# Designing a nanobody against a Pontibacter STAS/SEC14 domain-containing protein

The target is a STAS/SEC14 domain-containing protein from Pontibacter.

Target sequence: MFEFENSYLLLWVDTTIHLMYSDWLRPVTTEEYREGNNLLLEQLREKDIQNWIADSSRLGDISQEDEKWTLQEFVPALAASNLLKLARIGGEDTGSHAKFEQFVKRAEPIYIGNIQVRQFITYKEAADWVGEIPV

Starting nanobody binder: EVQLVESGGGLVQPGGSLTLSCAASGSTDSIFIMAWYRQAPGKKRELVAGITSGGSTTYMDSVKGRFTISRDNAKNSVYLQMNSLRAEDTAVYYCAALSFEGRPRYYWGQGTLVTVSS

Folding the sequences together gives this model.
Amino acid sequence: MFEFENSYLLLWVDTTIHLMYSDWLRPVTTEEYREGNNLLLEQLREKDIQNWIADSSRLGDISQEDEKWTLQEFVPALAASNLLKLARIGGEDTGSHAKFEQFVKRAEPIYIGNIQVRQFITYKEAADWVGEIPV
Amino acid sequence: EVQLVESGGGLVQPGGSLTLSCAASGSTDSIFIMAWYRQAPGKKRELVAGITSGGSTTYMDSVKGRFTISRDNAKNSVYLQMNSLRAEDTAVYYCAALSFEGRPRYYWGQGTLVTVSS
Repeated sequence: MFEFENSYLLLWVDTTIHLMYSDWLRPVTTEEYREGNNLLLEQLREKDIQNWIADSSRLGDISQEDEKWTLQEFVPALAASNLLKLARIGGEDTGSHAKFEQFVKRAEPIYIGNIQVRQFITYKEAADWVGEIPV
Repeated sequence: EVQLVESGGGLVQPGGSLTLSCAASGSTDSIFIMAWYRQAPGKKRELVAGITSGGSTTYMDSVKGRFTISRDNAKNSVYLQMNSLRAEDTAVYYCAALSFEGRPRYYWGQGTLVTVSS
């Protein structure tokens, strides 16, 4: 089991159950965004992580520059990992939910067929979904 | 916080059967996984079987086909049916729950002794 926490990111990995959990603890600078996402990718490369519960509810909106980096650098690296399911917790804000869905539509061609991505309001819903057997 | 109450341990003959039960109470809506671990004297604690809230199961190789984990979501309970017991299954068995209350946290039961005596 691996755990890391700094002022803006909590990261937790349990390889015996192939699970990563992350929580953005506040809005971040571009530098912090890149640093935090590179730590997440490092775990995805080094460990057999198949399910990821990602709490981004406190991250807020990211800049267009960071969104472009995510699409061009983060998403392709994610698609090369062992990940099967990503459950994003975005909170109750419908605006944030819609922005994430628009991003997913742009990113989906890069990971389609490999990774399923869904949003949830609660940890219980996210946990139930990552535990489902695909039909 | 989550509290775990275990039952069902005891002495059993080789080839016999035993059912372990574990009931969770408290902040149970955040439980992702319930599991059984075991620890024999002088050994590291090891995962025996686990079940997610969505029903996915995992088993250590040596118990596959002999042990069955199941859960009752309405009661927040997990069961371990242990069949065809062997001397090497002798251990203290622990119920565990992984919960997401603000951060991932494992909660542990007190343990129940299973002795398989030839």

All structures and changes in binding described here are computed predictions, not measurements.

## 1. Asp29 to Glu

Q: Is changing Asp29 to Glu, in the binder's CDR1 loop, bad news for binding?

A: No, neither good nor bad: predicted binding is about the same. Asp29 only grazes target Lys124, and the longer glutamate, with the same charge, finds no lasting partner. Elsewhere, packing is gained on target Trp12 and Glu132 and lost on Ile17 and Val130. The starting design remains the incumbent, the best so far and the basis of the next variant.

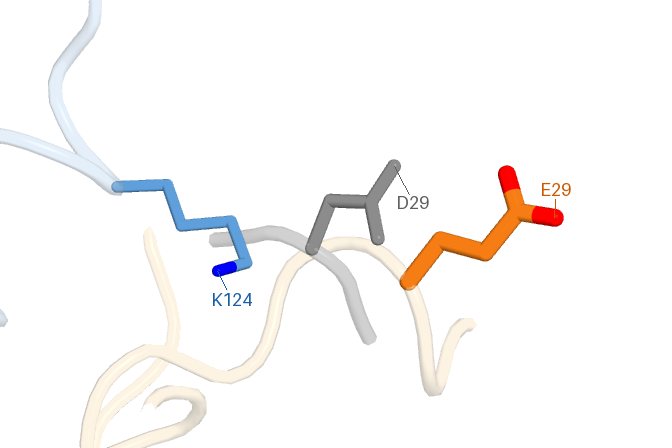
Asp29 to Glu near target Lys124, with the old side chain gray, the new one orange and target residues blue. The close-ups each come from a single predicted structure, whose polar contacts are dashed; some don't hold up in repeat predictions, and the text doesn't count them.

## 2. Asp29 to Ile, Ser53 to Asp, Phe100 to Val

Q: What is the net effect on binding of changing Asp29 to Ile in CDR1, Ser53 to Asp in CDR2 and Phe100 to Val in CDR3?

A: A large predicted loss, so the incumbent stays. The variant cannot be placed reliably on the target. In the incumbent, Ser53 hydrogen-bonds to target Asp128, and Phe100 rests against target Leu19, Tyr21, Ile53 and Tyr123. Aspartate may repel Asp128, and valine may be too short for that hydrophobic patch, but the mutations' effects cannot be separated.

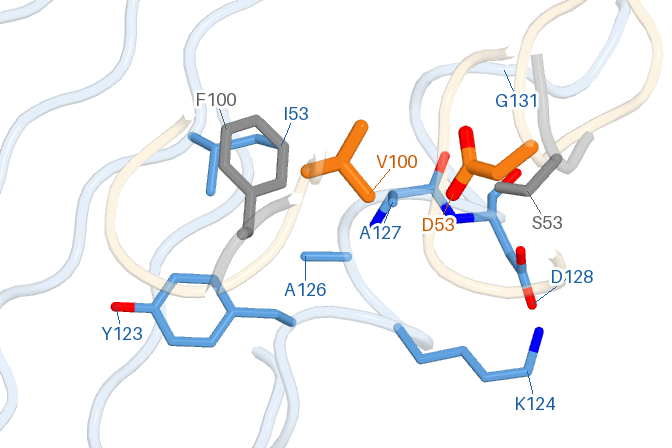
Phe100 to Val and Ser53 to Asp, laid onto the incumbent's pose near target Ile53, Tyr123 and Asp128.

## 3. Gly54 to Ile

Q: Does changing Gly54 to Ile in CDR2 compromise binding?

A: No, predicted binding is intact, though no better, and the incumbent stays. Glycine skims target Asp128, Gly131 and Glu132, whereas isoleucine supplies a side chain that leans on Asp128. Binder Tyr106 gains packing with target Trp12, while binder Ile33 loses it with target Ile17, so the changes may offset one another.

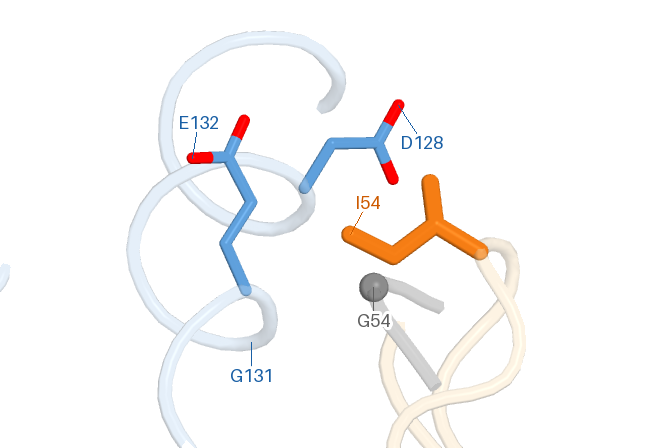
Gly54 to Ile beside target Asp128, Gly131 and Glu132.

## 4. Phe100 to Met

Q: May I ask whether changing Phe100 to Met in CDR3 is bad news for binding?

A: No, it's good news: predicted binding improves, and this variant becomes the incumbent. The phenylalanine ring packs against target Leu19, Tyr21, Ile53 and Tyr123, while methionine only brushes them, so the contacts do not explain the gain. Perhaps a flexible hydrophobic chain is easier to accommodate here than a rigid ring.

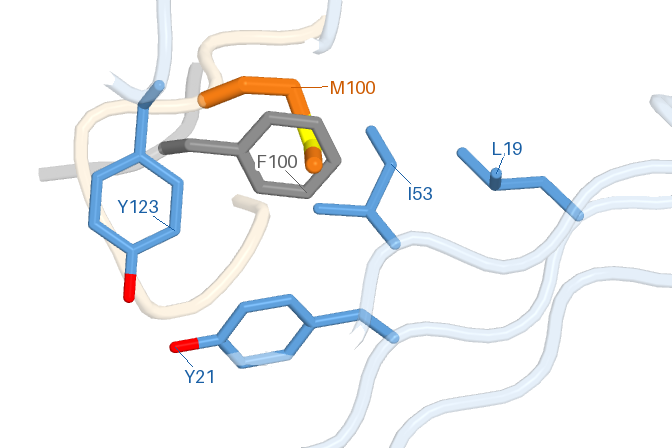
Phe100 to Met among target Leu19, Tyr21, Ile53 and Tyr123.

## 5. Leu98 to Arg

Q: What is the net effect on binding of changing the incumbent's Leu98 to Arg in CDR3?

A: A large net loss in predicted binding, and Leu98 is kept. Leucine lies against the aromatic side chain of target Trp12, whereas the arginine variant has no trustworthy bound structure. This mutation acts alone, which suggests that the spot suits compact hydrophobic packing and accommodates a long, charged side chain poorly.

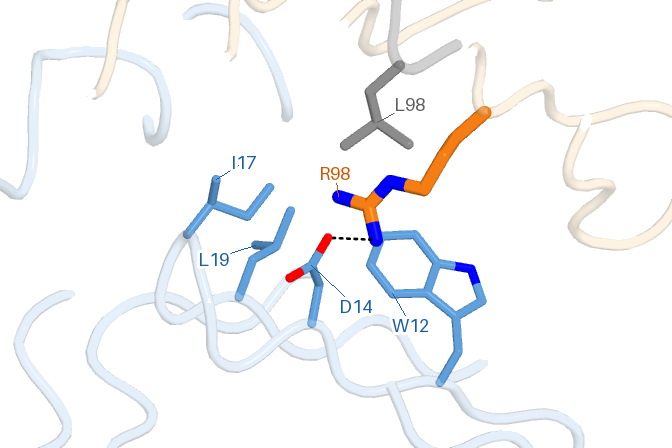
Leu98 to Arg near target Trp12, Asp14, Ile17 and Leu19.

## 6. Gly102 to Lys, Tyr106 to Phe

Q: Tell me, does changing Gly102 to Lys and Tyr106 to Phe, both in CDR3, compromise binding?

A: Yes, predicted binding is severely compromised, and the incumbent stands. Its Gly102 lightly touches target Tyr21 and Tyr123, while its Tyr106 packs against target Met1 and hydrogen-bonds to Asp14. The variant's placement is uncertain. Phenylalanine lacks tyrosine's hydrogen-bonding hydroxyl, and lysine adds bulk and charge where there was no side chain, so either could be responsible.

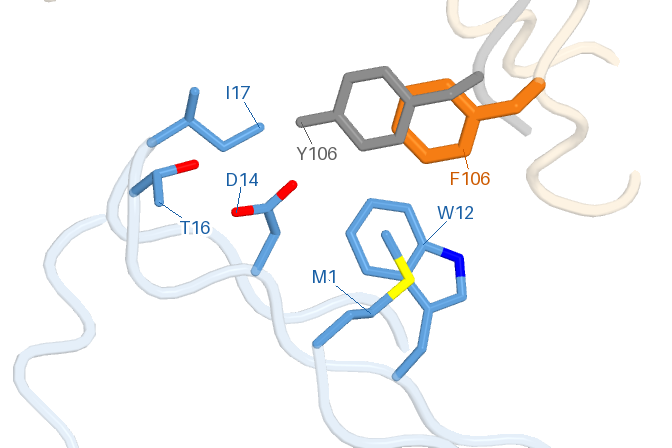
Tyr106 to Phe near target Met1, Trp12 and Asp14.

## 7. Ser56 to Trp, Pro104 to Ile

Q: Is it bad news for binding to change Ser56 to Trp in CDR2 and Pro104 to Ile in CDR3?

A: Yes, the prediction is very bad news, and neither mutation is kept. The incumbent's Ser56 sits against target Ile133, and its Pro104 against target Trp12 and Tyr21. No convincing complex emerges for the variant. Losing proline's ring may loosen the loop and spoil its fit against those aromatics, although the bulky tryptophan could also contribute.

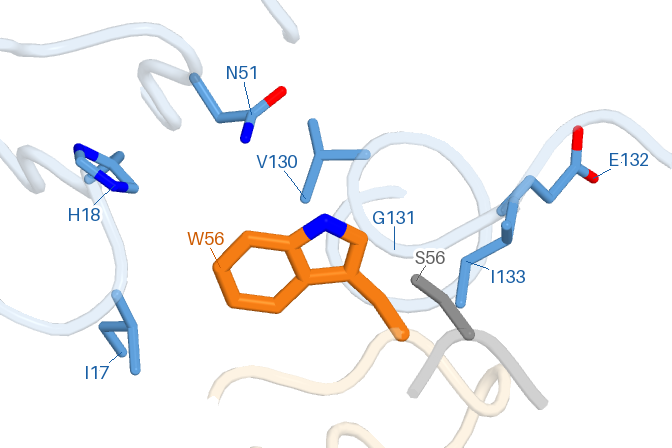
Ser56 to Trp near target Val130, Gly131, Glu132 and Ile133.

## 8. Glu101 to Leu, Gly102 to Val

Q: What is the net effect of changing Glu101 to Leu and Gly102 to Val in CDR3?

A: A net loss in predicted binding, so the incumbent stays. Binder position 101 only grazes target Tyr123 with either side chain. Val102 turns glycine's faint contact with target Tyr21 into a backbone hydrogen bond, and binder Met100 gains packing on target Ile53. However, binder Arg103 loses its salt bridge to target Glu3, which may outweigh those additions.

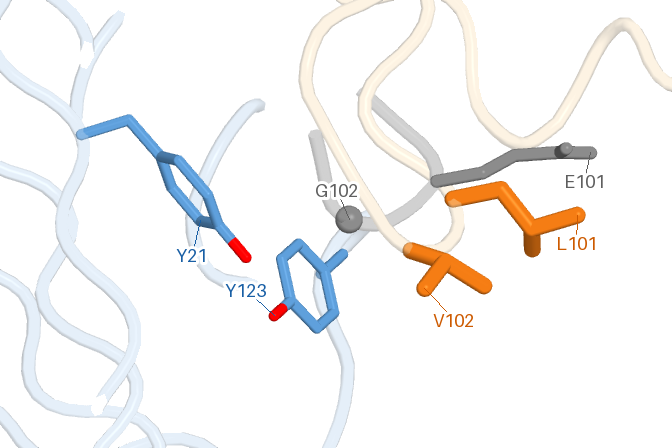
Gly102 to Val and Glu101 to Leu beside target Tyr21 and Tyr123.

## 9. Gly54 to Met, Arg103 to Lys

Q: Is binding compromised by changing Gly54 to Met in CDR2 and Arg103 to Lys in CDR3?

A: It isn't; binding is predicted to strengthen, and both mutations join the incumbent. Where glycine merely brushes target Gly131, methionine stretches across Asp128, Gly131 and Glu132. Lys103 keeps arginine's salt bridge to target Glu3 and packing on Leu10, loses the bridge to Glu5 and adds packing on Trp12. Binder Met100 also settles against target Ile53 and Ala127. Broader packing plausibly explains the gain, but neither mutation can be credited alone.

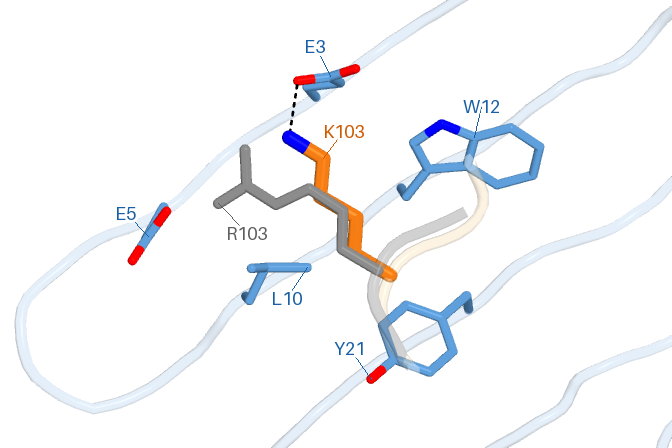
Arg103 to Lys near target Glu3, Glu5, Leu10 and Trp12.

## 10. Ser56 to Leu, Met100 to Arg, Gly102 to Tyr

Q: What is the net effect of changing Ser56 to Leu in CDR2, with Met100 to Arg and Gly102 to Tyr in CDR3?

A: A large predicted loss, and the incumbent holds. Its Ser56 skims target Gly131, Ile133 and Pro134, its Gly102 skims Tyr21 and Tyr123, and its Met100 packs against Ile53 and Ala127. With no dependable structure for the variant, the cause is conjecture: arginine brings charge to a hydrophobic patch, and either of the other enlarged residues could crowd the interface.

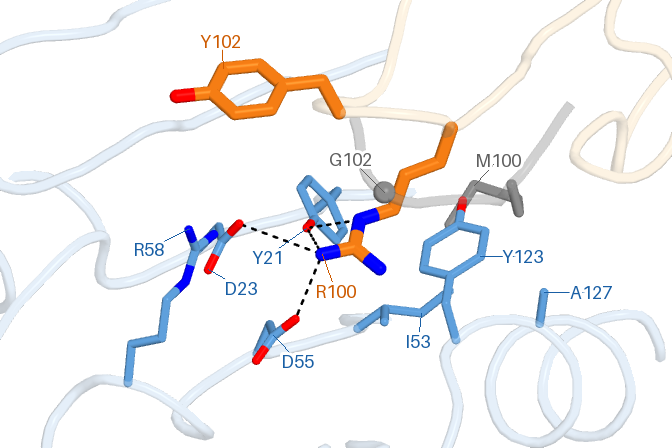
Met100 to Arg and Gly102 to Tyr near target Tyr21, Ile53, Tyr123 and Ala127.

## 11. Met100 to Tyr, Pro104 to Trp, Tyr106 to Trp

Q: Would changing Met100 to Tyr, Pro104 to Trp and Tyr106 to Trp be bad news for binding?

A: Yes, predicted binding is far worse, and the variant is dropped. In the incumbent's CDR3, Met100 meets target Ile53 and Ala127, Pro104 meets Trp12 and Tyr21, and Tyr106 meets Met1 and Asp14. The variant finds no clear binding position. Larger aromatics may overfill this surface, though no single one can be blamed.

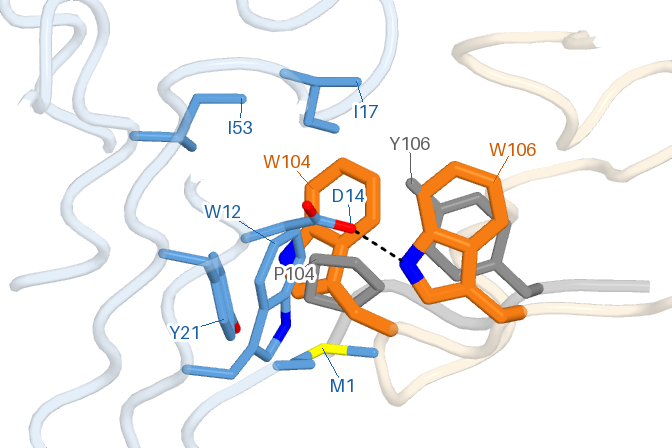
Tyr106 to Trp and Pro104 to Trp near target Met1, Trp12, Asp14 and Tyr21.

## 12. Ser53 to Tyr

Q: Does changing Ser53 to Tyr in CDR2 compromise binding?

A: Yes, predicted binding falls sharply, and Ser53 is retained. Serine hydrogen-bonds to target Asp128, whereas tyrosine makes only glancing contact with Lys124 and Asp128. Both side chains carry a hydroxyl, but tyrosine's probably sits too far from the backbone to meet the same carboxylate.

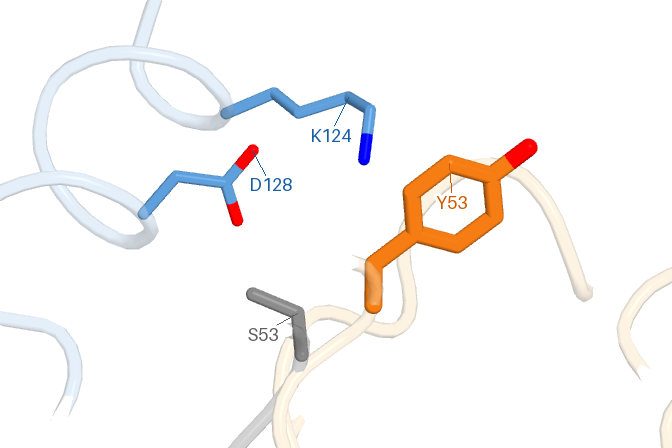
Ser53 to Tyr beside target Lys124 and Asp128.

## 13. Leu98 to Phe, Pro104 to Leu

Q: Is changing Leu98 to Phe and Pro104 to Leu in CDR3 bad news for binding?

A: Yes, it is predicted to be very bad news, and the incumbent stays. Both original residues press against target Trp12, and Pro104 also against Tyr21. The variant cannot be positioned with confidence even though both replacements are hydrophobic, suggesting that shape matters at one or both sites.

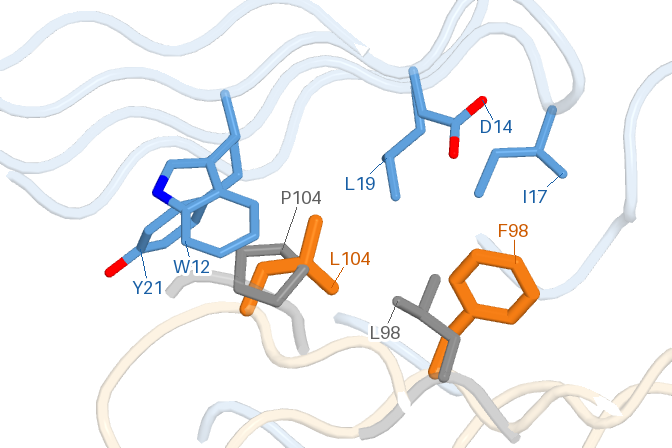
Pro104 to Leu and Leu98 to Phe near target Trp12, Leu19 and Tyr21.

## 14. Asp29 to Thr, Pro104 to Gln

Q: What is the net effect of changing Asp29 to Thr in CDR1 and Pro104 to Gln in CDR3?

A: A large loss in predicted binding, and neither is kept. The variant yields no reliable complex. Asp29 hardly reaches target Lys124 and tolerates glutamate, whereas Pro104 nestles against target Trp12 and Tyr21. Replacing proline with flexible, polar glutamine is therefore the likelier cause, although this variant does not isolate it.

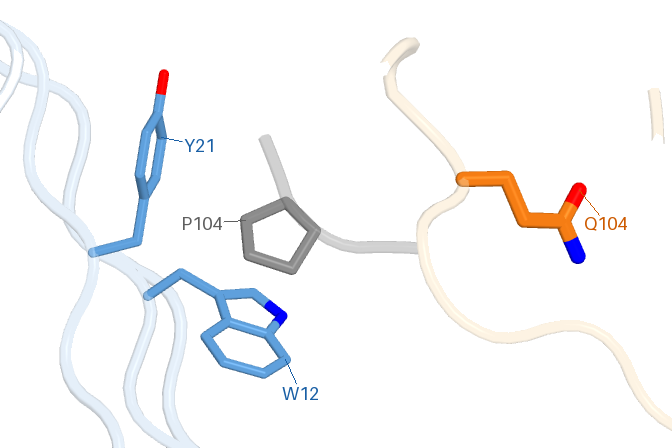
Pro104 to Gln, laid onto the incumbent's pose beside target Trp12 and Tyr21.

## 15. Ser53 to Gly, Met54 to Val, Tyr106 to His

Q: Tell me, does changing Ser53 to Gly and Met54 to Val in CDR2, with Tyr106 to His in CDR3, compromise binding?

A: Yes, predicted binding is heavily compromised, and the incumbent remains. Gly53 loses the hydrogen bond to target Asp128. Val54 still packs against that aspartate but no longer against target Gly131 or Glu132. His106 preserves the bond to target Asp14 while shifting its packing from Met1 to Trp12.

Elsewhere, binder Ser56 gains a hydrogen bond to the backbone of target Gly131, but binder Phe32 and Met100 lose packing on target Gly131 and Ala127, respectively. A looser hold around Asp128 may explain the loss, in keeping with Ser53 to Tyr.

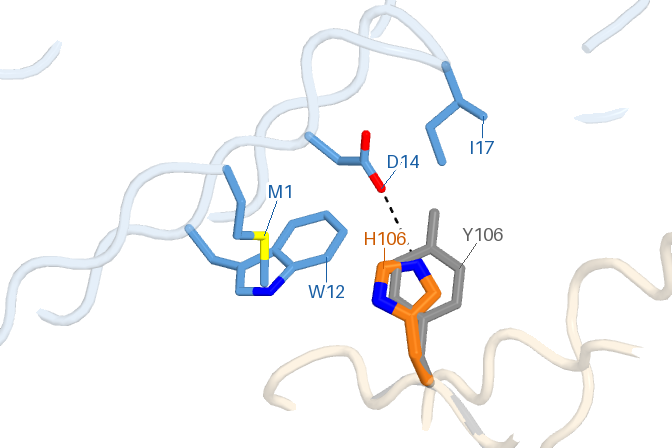
Tyr106 to His near target Met1, Trp12 and Asp14.

## 16. Ser56 to Arg, Thr58 to Glu, Lys103 to Arg

Q: Is changing Ser56 to Arg and Thr58 to Glu in CDR2, with Lys103 to Arg in CDR3, bad news for binding?

A: No, it's good news: predicted binding improves, and this variant becomes the incumbent. Where serine only skims the surface, Arg56 lies along target Gly131, Glu132, Ile133 and Pro134 and hydrogen-bonds to the backbone of Val130. Glu58 brushes target Thr16, Ile17 and His18, whereas threonine has no lasting contact.

The restored Arg103 keeps the bridge to target Glu3 and packing on Leu10 but gives up Trp12, and binder Met100 loses packing on target Ala127. Arg56's long reach and hydrogen bond offer the most plausible explanation, though its effect is not isolated.

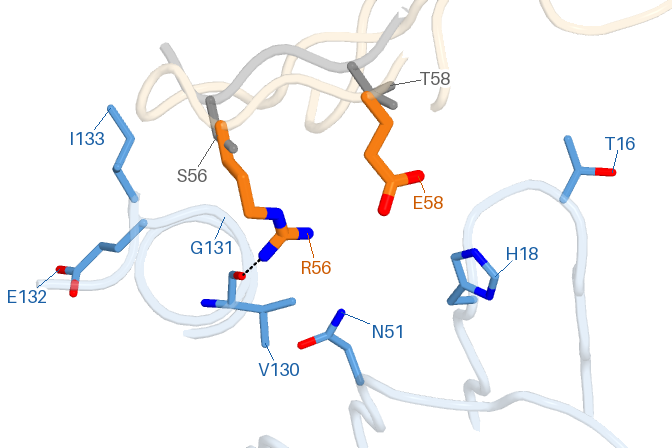
Ser56 to Arg and Thr58 to Glu near target Thr16, His18 and Val130 through Ile133.

## What this target wants from a binder

Variant 16 is the best overall, with a confidently modelled interface and far better predicted binding than the start. It carries Gly54 to Met, Ser56 to Arg, Thr58 to Glu and Phe100 to Met.

Final sequence: EVQLVESGGGLVQPGGSLTLSCAASGSTDSIFIMAWYRQAPGKKRELVAGITSMGRTEYMDSVKGRFTISRDNAKNSVYLQMNSLRAEDTAVYYCAALSMEGRPRYYWGQGTLVTVSS

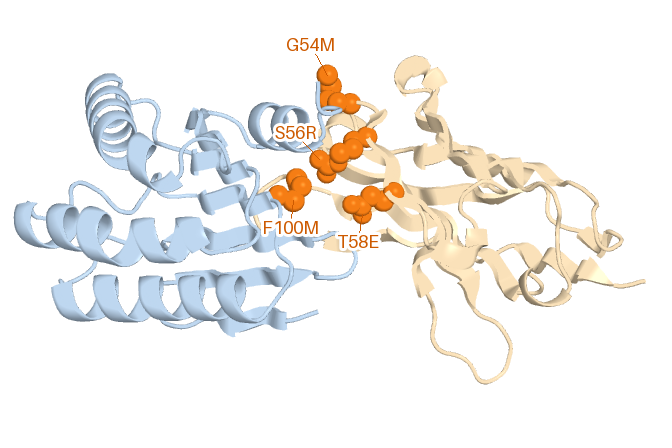
The final complex, with the target pale blue, the binder pale orange and side chains that differ from the start as orange spheres.

In the binder's CDR3, the predictions favor compact Leu98 and Pro104 against target Trp12, and flexible, hydrophobic Met100 against target Ile53. The favored designs also keep a positive charge at 103 for target Glu3, and Tyr106 hydrogen-bonded to target Asp14.

In CDR2, they favor small, polar Ser53 facing target Asp128. Long side chains, Met54 and Arg56, cover the target's C-terminal stretch, though each is supported only in combination. Binder Phe32, Ile33, Leu47 and Thr52 add packing but are never varied.

The predictions argue against arginine at binder position 98 and tyrosine at 53. Less certainly, because the mutations come in groups, they also discourage replacing Pro104 or Tyr106, enlarging Gly102, and putting a charge at position 100.